Varying a nanobody against a bacterial transglycosylase

The target was a transglycosylase SLT domain-containing protein from Pseudomonadota, possibly just one domain of it. The binder was a nanobody of 126 residues.

Target sequence: MTQKPAVGSQSAQLTTTKDTNESARLIEIRALVEANNRSKLGTDLIICQIYMESRFDAHAGAGHDARGLMQMQRQGVQQVFKYRKQKELGHMPSDAQTQAAFAEGAALHDSNAIFDEATNIGLGTEYMQYWLDTSPSIAAAYARYRGVANGIYYKKISECAERLHADPTSMQLLREMVK

Starting nanobody: QVQLVESGGALVQPGGSLRLSCAASGFSISSYLMRWYRQAPGKEREWVAAINRILSYTTYEDSVKGRFTISRDDARNTVYLQMNSLKPEDTAVYYCAAEDVSRTGILLVDDSYTHWGQGTQVTVSS

Here is the predicted structure of the unmutated complex.
């Protein structure tokens, strides 16, 4: 009797296996963010940001300027290294110190190390902290980070973060955010 | 009575090793993100190492990578920092912290839920 829908059964099993794998990836991403977050931004907000940027693909943007989980651009990484130097000094770096910091940031961005999950999250959240430190609000920090004043990006990730906080393993919330 | 107590700090020669312990009482570390910080005289407290509650992922400040190893033993309610190849610039008071990431703010971290130890002195000198 071939009336059992083999397609339906296979689809249900494949969907269940896919959902299990995606939920395991979300748990892994949460662990990485908790350990590597270099900002005052909340864990759920950073998770939603990572999904918006890369769909949790650590190698997103290979061959392009925006790279890895948080889609770090070369200029962004350079700014992080300059900001590290500024904090070390307690004042703005000289032109020579800035160029040295930019060279170091560019070298990291241009290497395979940018795709390391812990490194990418650390750099990305450091970059967000730079915007937080120089902005009057979280919303303003994200507007400046995006270079767009409309606030849609921040609205999406902040609403998703509130839902995800209440339902921490739901991939469906993340998929809905990006539709 | 929530408490973290660090121990194992000592005077050691450069190139030496120490193992720090951070014993928790009054709460279980199993649900906490555990971190080590250090503070040298006249300097701000700086981040050293972290081990998360999920999958025990670790991360380290660049200057200690390859030399220091953080670990946790949830059954003994204790976190460790194994410090190898010690240098004079590692001289500091080392603090353990437990961060309750489940009770922080959704948009911003709220440090008021962090438990801190009193610190243990590490001195690296000949």
């Amino acid at each position: 009797m071939t009336q059992k829908p083999a397609v339906g059964s296979q689809s249900a099993q494949l969907t269940t296996t896919k959902d299990t794998n995606e939920s395991a990836r979300l748990i892994e991403i949460r662990a990485l963010v908790e350990a590597n977050n270099r900002s005052k931004l909340g864990t759920d907000l950073i998770i939603c940001q990572i999904y918006m940027e890369s769909r949790f693909d650590a190698h997103a943007g290979a061959g392009h300027d925006a790279r890895g989980l948080m889609q770090m651009q070369r200029q962004g990484v350079q700014q992080v290294f300059k900001y590290r130097k500024q904090k070390e000094l307690g004042h703005m770096p000289s032109d020579a110190q800035t160029q040295a910091a930019f060279a170091e940031g560019a070298a990291l961005h241009d290497s395979n190390a940018i795709f390391d999950e812990a490194t990418n999250i650390g750099l990305g959240t450091e970059y967000m902290q730079y915007w937080l430190d120089t902005s009057p609000s979280i919303a303003a920090a994200y507007a400046r980070y995006r270079g767009v004043a409309n606030g849609i990006y921040y609205k999406k990730i902040s609403e998703c973060a509130e839902r995800l906080h209440a339902d921490p393993t739901s991939m469906q919330l993340l998929r809905e955010m990006v539709k | 009575q929530v408490q973290l107590v660090e121990s194992g700090g000592a005077l050691v020669q450069p190139g030496g090793s120490l193992r720090l312990s951070c014993a928790a009482s009054g709460f279980s570390i199993s649900s906490y993100l555990m971190r080590w910080y250090r503070q040298a005289p006249g300097k701000e407290r700086e981040w050293v190492a972290a081990i998360n509650r999920i999958l025990s992922y670790t991360t380290y400040e660049d200057s200690v990578k390859g030399r220091f190893t953080i670990s946790r033993d949830d059954a003994r309610n204790t976190v460790y920092l194994q410090m190898n190849s010690l240098k004079p610039e590692d001289t500091a008071v080392y603090y353990c912290a437990a961060e309750d990431v489940s009770r922080t703010g959704i948009l911003l971290v709220d440090d008021s839920y962090t438990h801190w130890g009193q610190g243990t002195q590490v001195t690296v000198s000949s």

The site on the target ran along a helix from I27 to N36, through a loop from N37 to G42, and on to T43 and L45. Helical residues from later in the chain completed it, among them L132, I138, A161, E162 and H165. Numbering is sequential along each chain and follows no antibody scheme, and all edits were in the nanobody. The structures were computed rather than measured, and so was every effect on binding, which reflects how a prediction model rated the interface.

The first step was G105P in CDR3, where the glycine only grazed target G42. The variant scored far below the starting design, and the model could not place it with confidence. Proline restricts the backbone much more than glycine does, which may have disturbed the loop in this sequence.

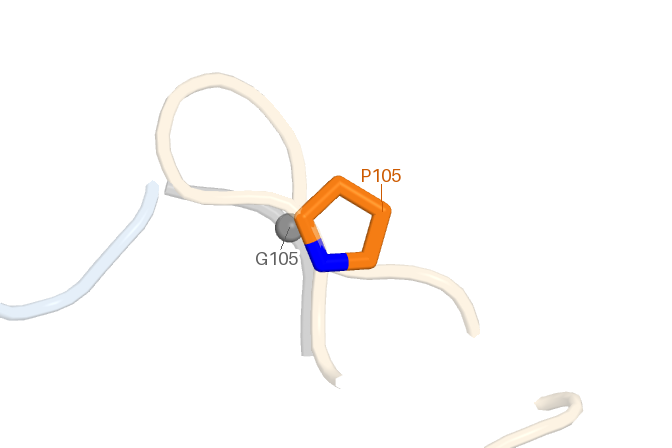
G105P has no target residue near enough to draw; close-ups show the old side chain in gray, the new one in orange and target residues in blue. In every panel, a dashed line is a polar contact in that particular model; some don't hold up in repeat predictions, and the text doesn't count them.

Next came T59H in CDR2. The threonine lay against target A35 and N36 and hydrogen bonded to N36. Predicted affinity fell sharply, and no reliable pose emerged. Histidine can form hydrogen bonds too, but its ring was probably a poor fit so close to the helix.

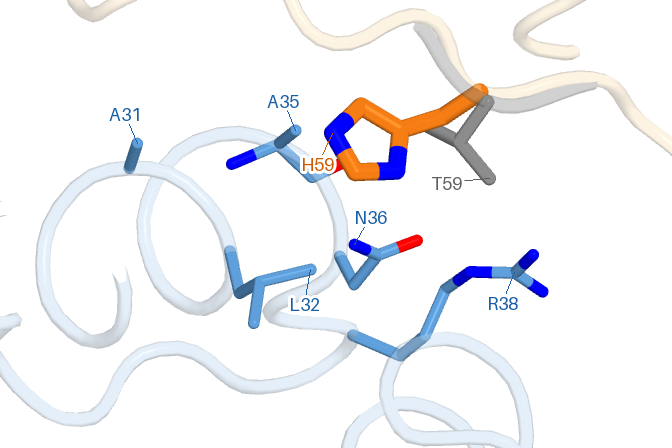
T59H laid onto the earlier pose, with target A31, L32, A35, N36 and R38.

L55D replaced a CDR2 leucine that lightly touched target E28 and A31. This variant was expected to be a much weaker binder than the start. Its placement was uncertain, but a negative charge beside target E28 is a plausible cause.

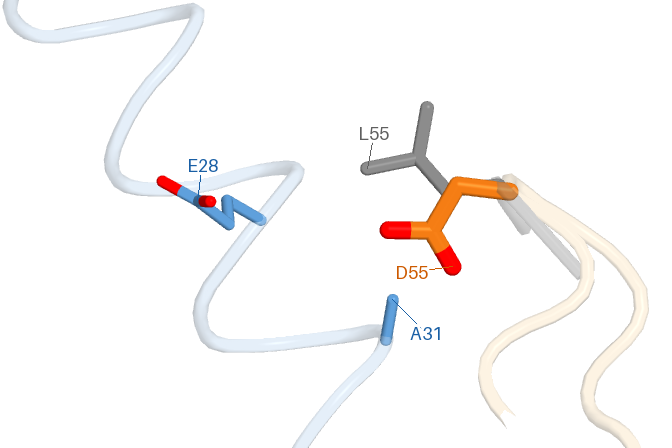
L55D laid onto the earlier pose, beside target E28 and A31.

R53F/L107V changed two loops at once. In CDR2, R53 formed a salt bridge with target E34. In CDR3, L107 rested on target L45 and S158 and shared a backbone hydrogen bond with G42. The pair scored far below the start and gave no dependable pose. Phenylalanine cannot form the salt bridge and valine has less reach than leucine, so either edit could have contributed.

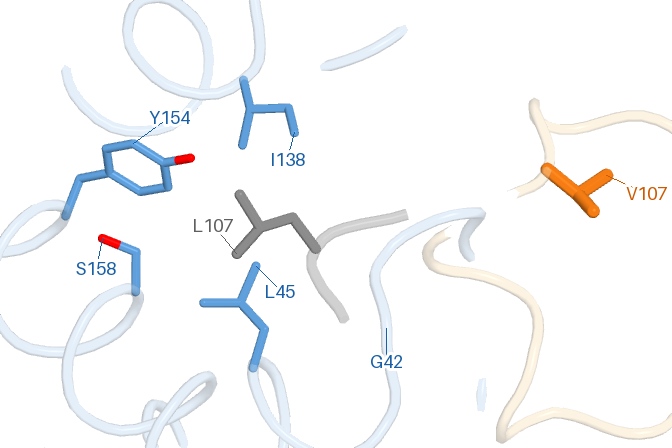
L107V with target G42, L45, I138, Y154 and S158.

N52S shortened a CDR2 asparagine that sat against target A31 and hydrogen bonded to its backbone. Predicted affinity rose, making this the best design so far, and the edit was carried forward. Serine still touched A31, without the hydrogen bond, while the binder's neighboring R53 gained packing against target E34. A smaller side chain may have let CDR2 settle more comfortably on the helix.

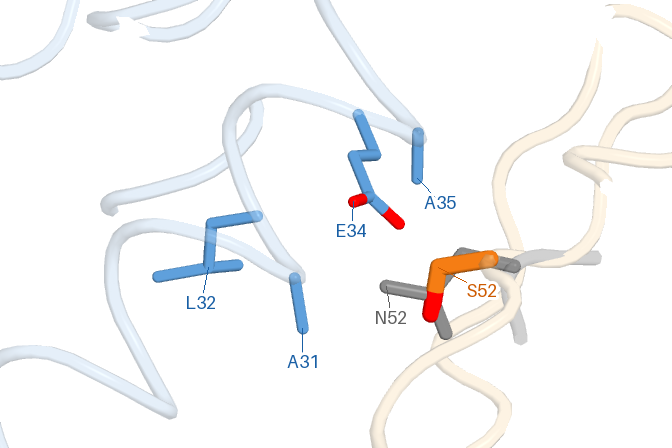
N52S with target A31, L32, E34 and A35.

The following step, D110G, removed a CDR3 aspartate that had no consistent contact with the target. It scored below the best design so far. Glycine made no lasting contact either, so the contacts do not explain the loss, though the aspartate may have helped shape the loop.

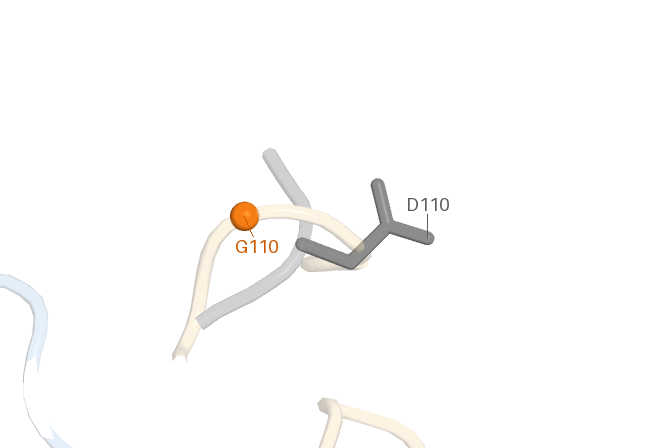
D110G, with no target residue close enough to be drawn.

L108Y put an aromatic ring in place of a CDR3 leucine that lay against target K40, L41 and I138. Predicted affinity was about the same, and leucine stayed. Tyrosine still reached K40 and I138 but not L41, and binder V101 lost its packing on target E34. The position seemed to have room for a ring without gaining from it.

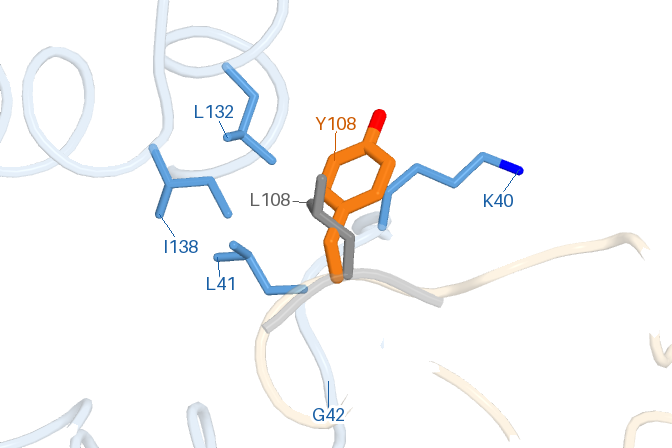
L108Y among target K40, L41, G42, L132 and I138.

R53E/L108W enlarged the same leucine and reversed the charge at binder position 53. The arginine, though near the like charge of target R30, held target E34 through a salt bridge, packing and a backbone hydrogen bond. The result was expected to be a far weaker binder, and it could not be placed reliably. Repulsion between the new glutamate and E34 is a likely reason, but the tryptophan's share cannot be separated out.

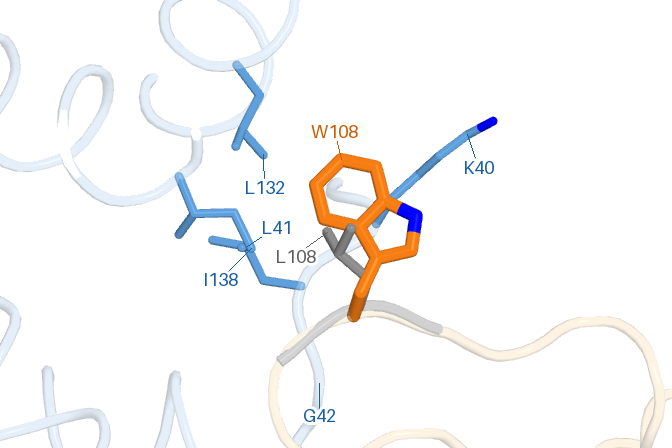
L108W among target K40, L41, G42, L132 and I138.

S52I placed a branched, hydrophobic side chain where serine met target A31. It scored far below the best design so far, with no trustworthy pose. Serine had outscored asparagine here, so the three residues together suggest a tight space that suits something small and polar.

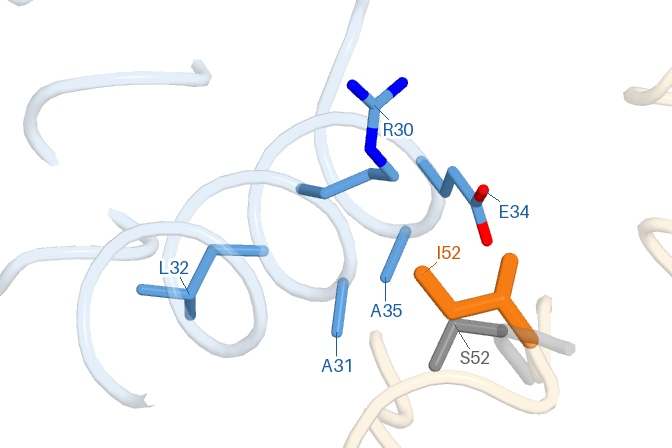
S52I laid onto the earlier pose, with target R30, A31, L32, E34 and A35.

With L108D, an acid replaced the leucine lying on target K40, L41 and I138. Predicted affinity fell. Despite their opposite charges, the aspartate only brushed K40. Binder I106 also lost its packing on target A161, E162 and H165, although binder R35 gained a hydrogen bond to the backbone of target N37. A charge beside this partly hydrophobic patch may have shifted CDR3.

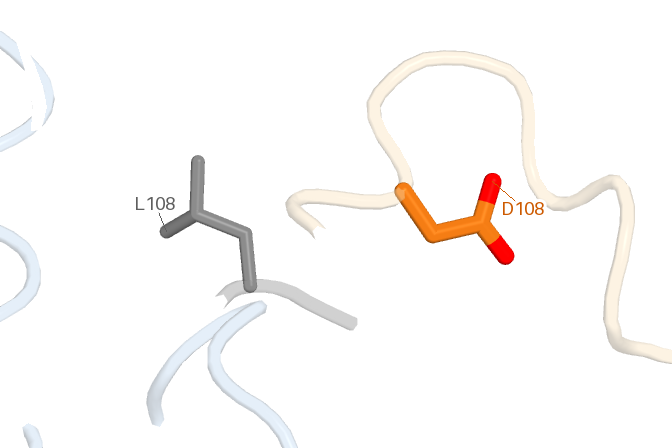
L108D, with the old binder laid onto the new pose and no target residue near enough to draw.

R53H changed only the arginine that paired with target E34. The variant scored far below the best design so far, and its pose was unresolved. Histidine is shorter and mostly uncharged at neutral pH, so it probably could not maintain the salt bridge. Losing that pairing would also fit both double edits that had removed R53.

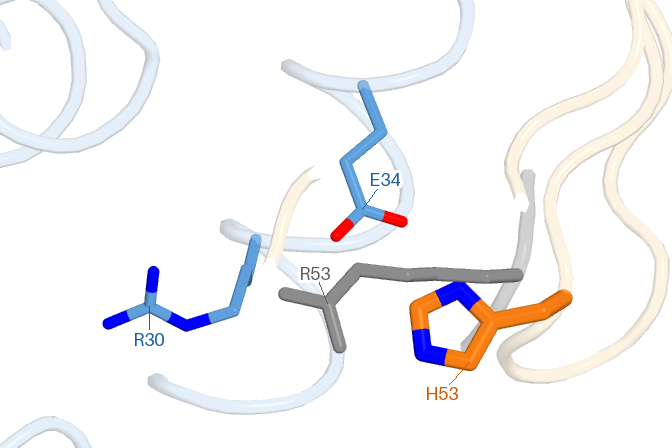
R53H beside target R30 and E34.

L108V trimmed the leucine that contacted target K40, L41 and I138. It scored about level with the best design so far and was not kept. Valine retained only the packing on I138, which suggests that the leucine's other side-chain contacts added little.

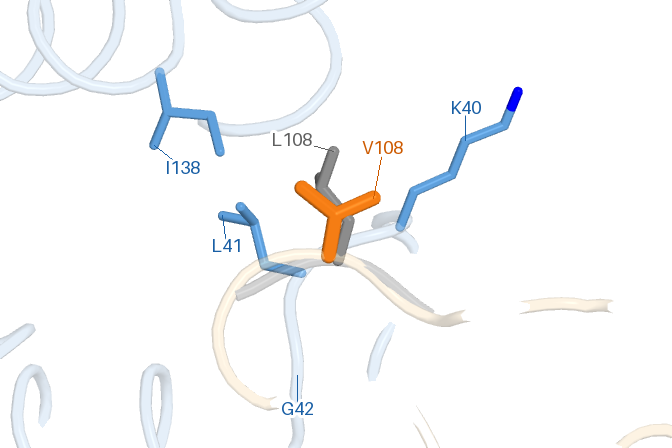
L108V with target K40, L41, G42 and I138.

T59I exchanged the threonine on target A35 and N36 for another branched residue. Predicted affinity dropped steeply, and the model found no convincing placement. Isoleucine is larger and has no hydroxyl to offer N36. Together with T59H, this suggests that threonine's small size, its hydrogen bond or both mattered.

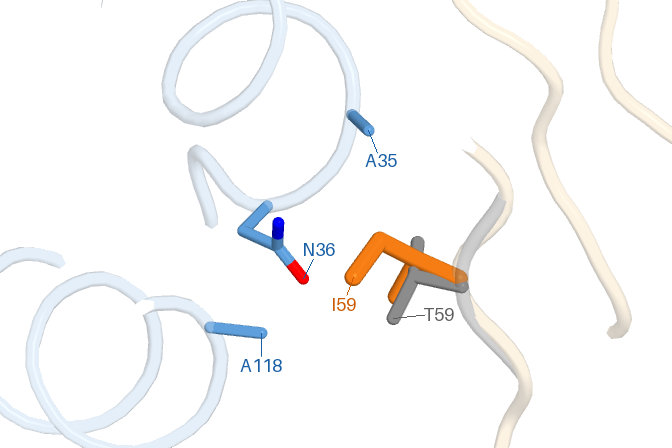
T59I laid onto the earlier pose, with target A35, N36 and A118.

T104S/G105P altered adjacent CDR3 residues, of which the threonine had only skimmed target H165 and the glycine target G42. The pair was expected to be a much stronger binder and became the best design so far, with both edits joining N52S. P105 packed against target A161, E162 and H165 and formed a backbone hydrogen bond with L45, while S104 lightly touched G42 and H165. Binder S52 also gained contact with target E34, and binder L107 with target I138.

The proline may have held the loop in a shape that matched this surface. Yet G105P alone had scored far below the start, so its effect apparently depended on T104S, N52S or both. T104S was never tried alone, and the gain belongs to the pair.

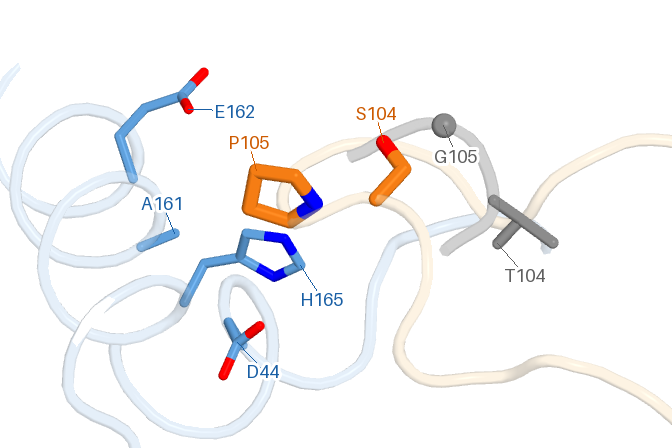
T104S/G105P with target D44, A161, E162 and H165, the old binder laid onto the new pose.

L108G removed the side chain of a leucine that now rested on target K40 and G42 and shared a backbone hydrogen bond with K40. Predicted affinity hardly moved, and leucine was retained. Glycine lost the packing but kept the hydrogen bond, so the backbone may have been doing the useful work here.

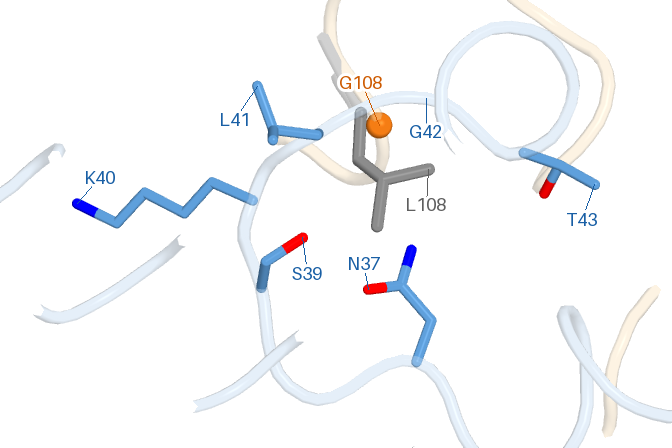
L108G with target N37, S39, K40, L41, G42 and T43.

Y57N replaced a CDR2 tyrosine that lay across target A31 and L32. It scored far below the best design so far. Asparagine still touched both residues and added target A35, while binder P105 gained contact with target D44 and binder S52 lost contact with target E34. These shifts do not readily explain so large a drop. Perhaps a small amide covered the hydrophobic patch less well than a broad ring.

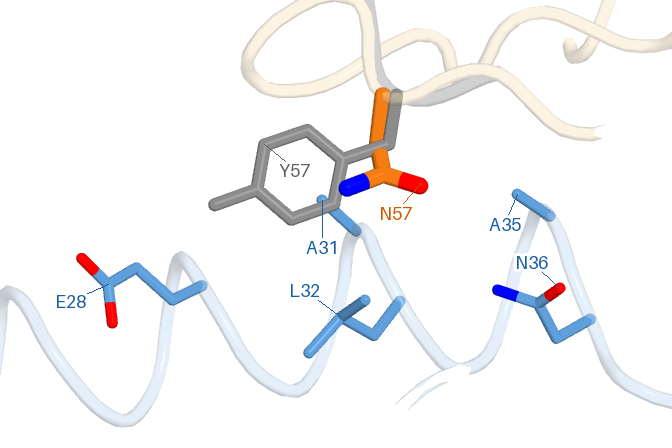
Y57N with target E28, A31, L32, A35 and N36.

V101R/L108V made two changes in CDR3. V101 touched target E34 and had a backbone hydrogen bond to T43, while L108 sat on target K40 and G42. Predicted affinity was essentially unchanged, and neither edit was kept. The arginine hydrogen bonded to the backbone of target S39 and L41, and V108 preserved the backbone bond with K40. One set of contacts seems to have been traded for another of similar worth.

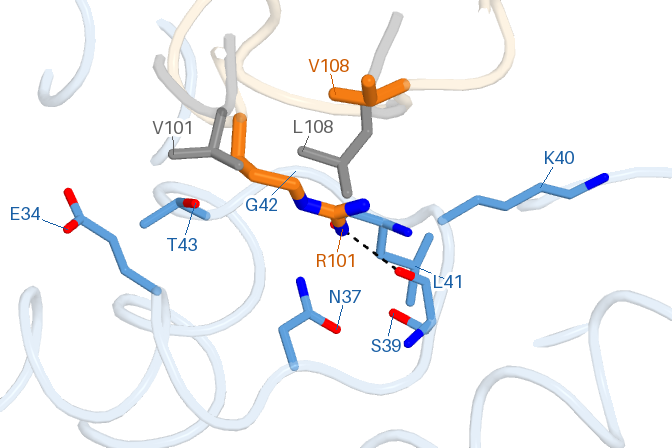
V101R/L108V with target E34, N37 and the stretch from S39 to T43.

L33A shortened a CDR1 leucine that by now only grazed target E34. The variant scored above the best design so far, and the edit was kept. Alanine also made little contact, but new interactions appeared elsewhere. Binder R35 hydrogen bonded to the backbone of target E34, binder A50 met target A35, and binder L108 reached target L132. Removing bulk probably let the surrounding surfaces fit more closely.

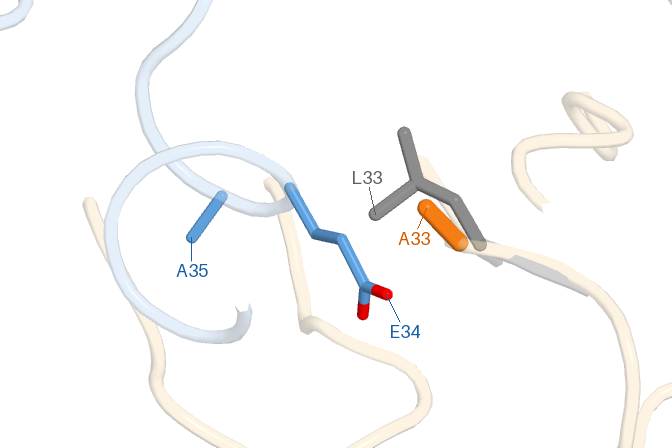
L33A beside target E34 and A35.

The best design overall was L33A/N52S/T104S/G105P. It scored far above the start, and its interface was predicted with confidence.

Final nanobody: QVQLVESGGALVQPGGSLRLSCAASGFSISSYAMRWYRQAPGKEREWVAAISRILSYTTYEDSVKGRFTISRDDARNTVYLQMNSLKPEDTAVYYCAAEDVSRSPILLVDDSYTHWGQGTQVTVSS

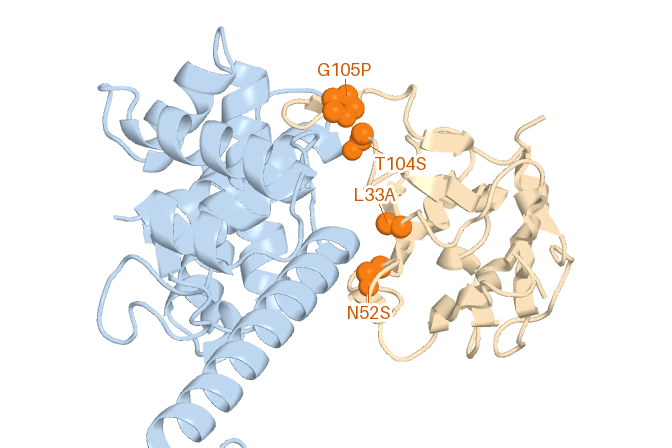
The whole final complex, with the target in pale blue, the binder in pale orange and the side chains that differ from the start as orange spheres.

Against this target, the predictions favor a binder whose CDR2 fits closely along the helix from I27 to N36. That means arginine at binder position 53 to pair with target E34, a broad ring such as tyrosine at 57 over target A31 and L32, and threonine at 59 to hydrogen bond with target N36. Leucine is preferred to an acid at 55, near target E28. Small side chains are favored at binder positions 33 and 52, where alanine and serine appear to make room for their neighbors.

In CDR3, the predictions favor serine at 104 together with proline at 105, a pairing seen only with serine at 52. In the final model, binder residues 106 to 109 formed backbone hydrogen bonds with target K40 and G42. Binder I106 covered target A161, E162 and H165, and binder L107 lay on target L45 and I138. Position 108 is forgiving, with tyrosine, valine and glycine each scoring about as well as leucine.

The changes to avoid in the binder, by these predictions, are aspartate at 55 or 108, bulkier residues at 52 or 59, loss of R53 or the ring at 57, and proline at 105 on its own. Glycine at 110 is also disfavored, even though that position made no steady contact with the target.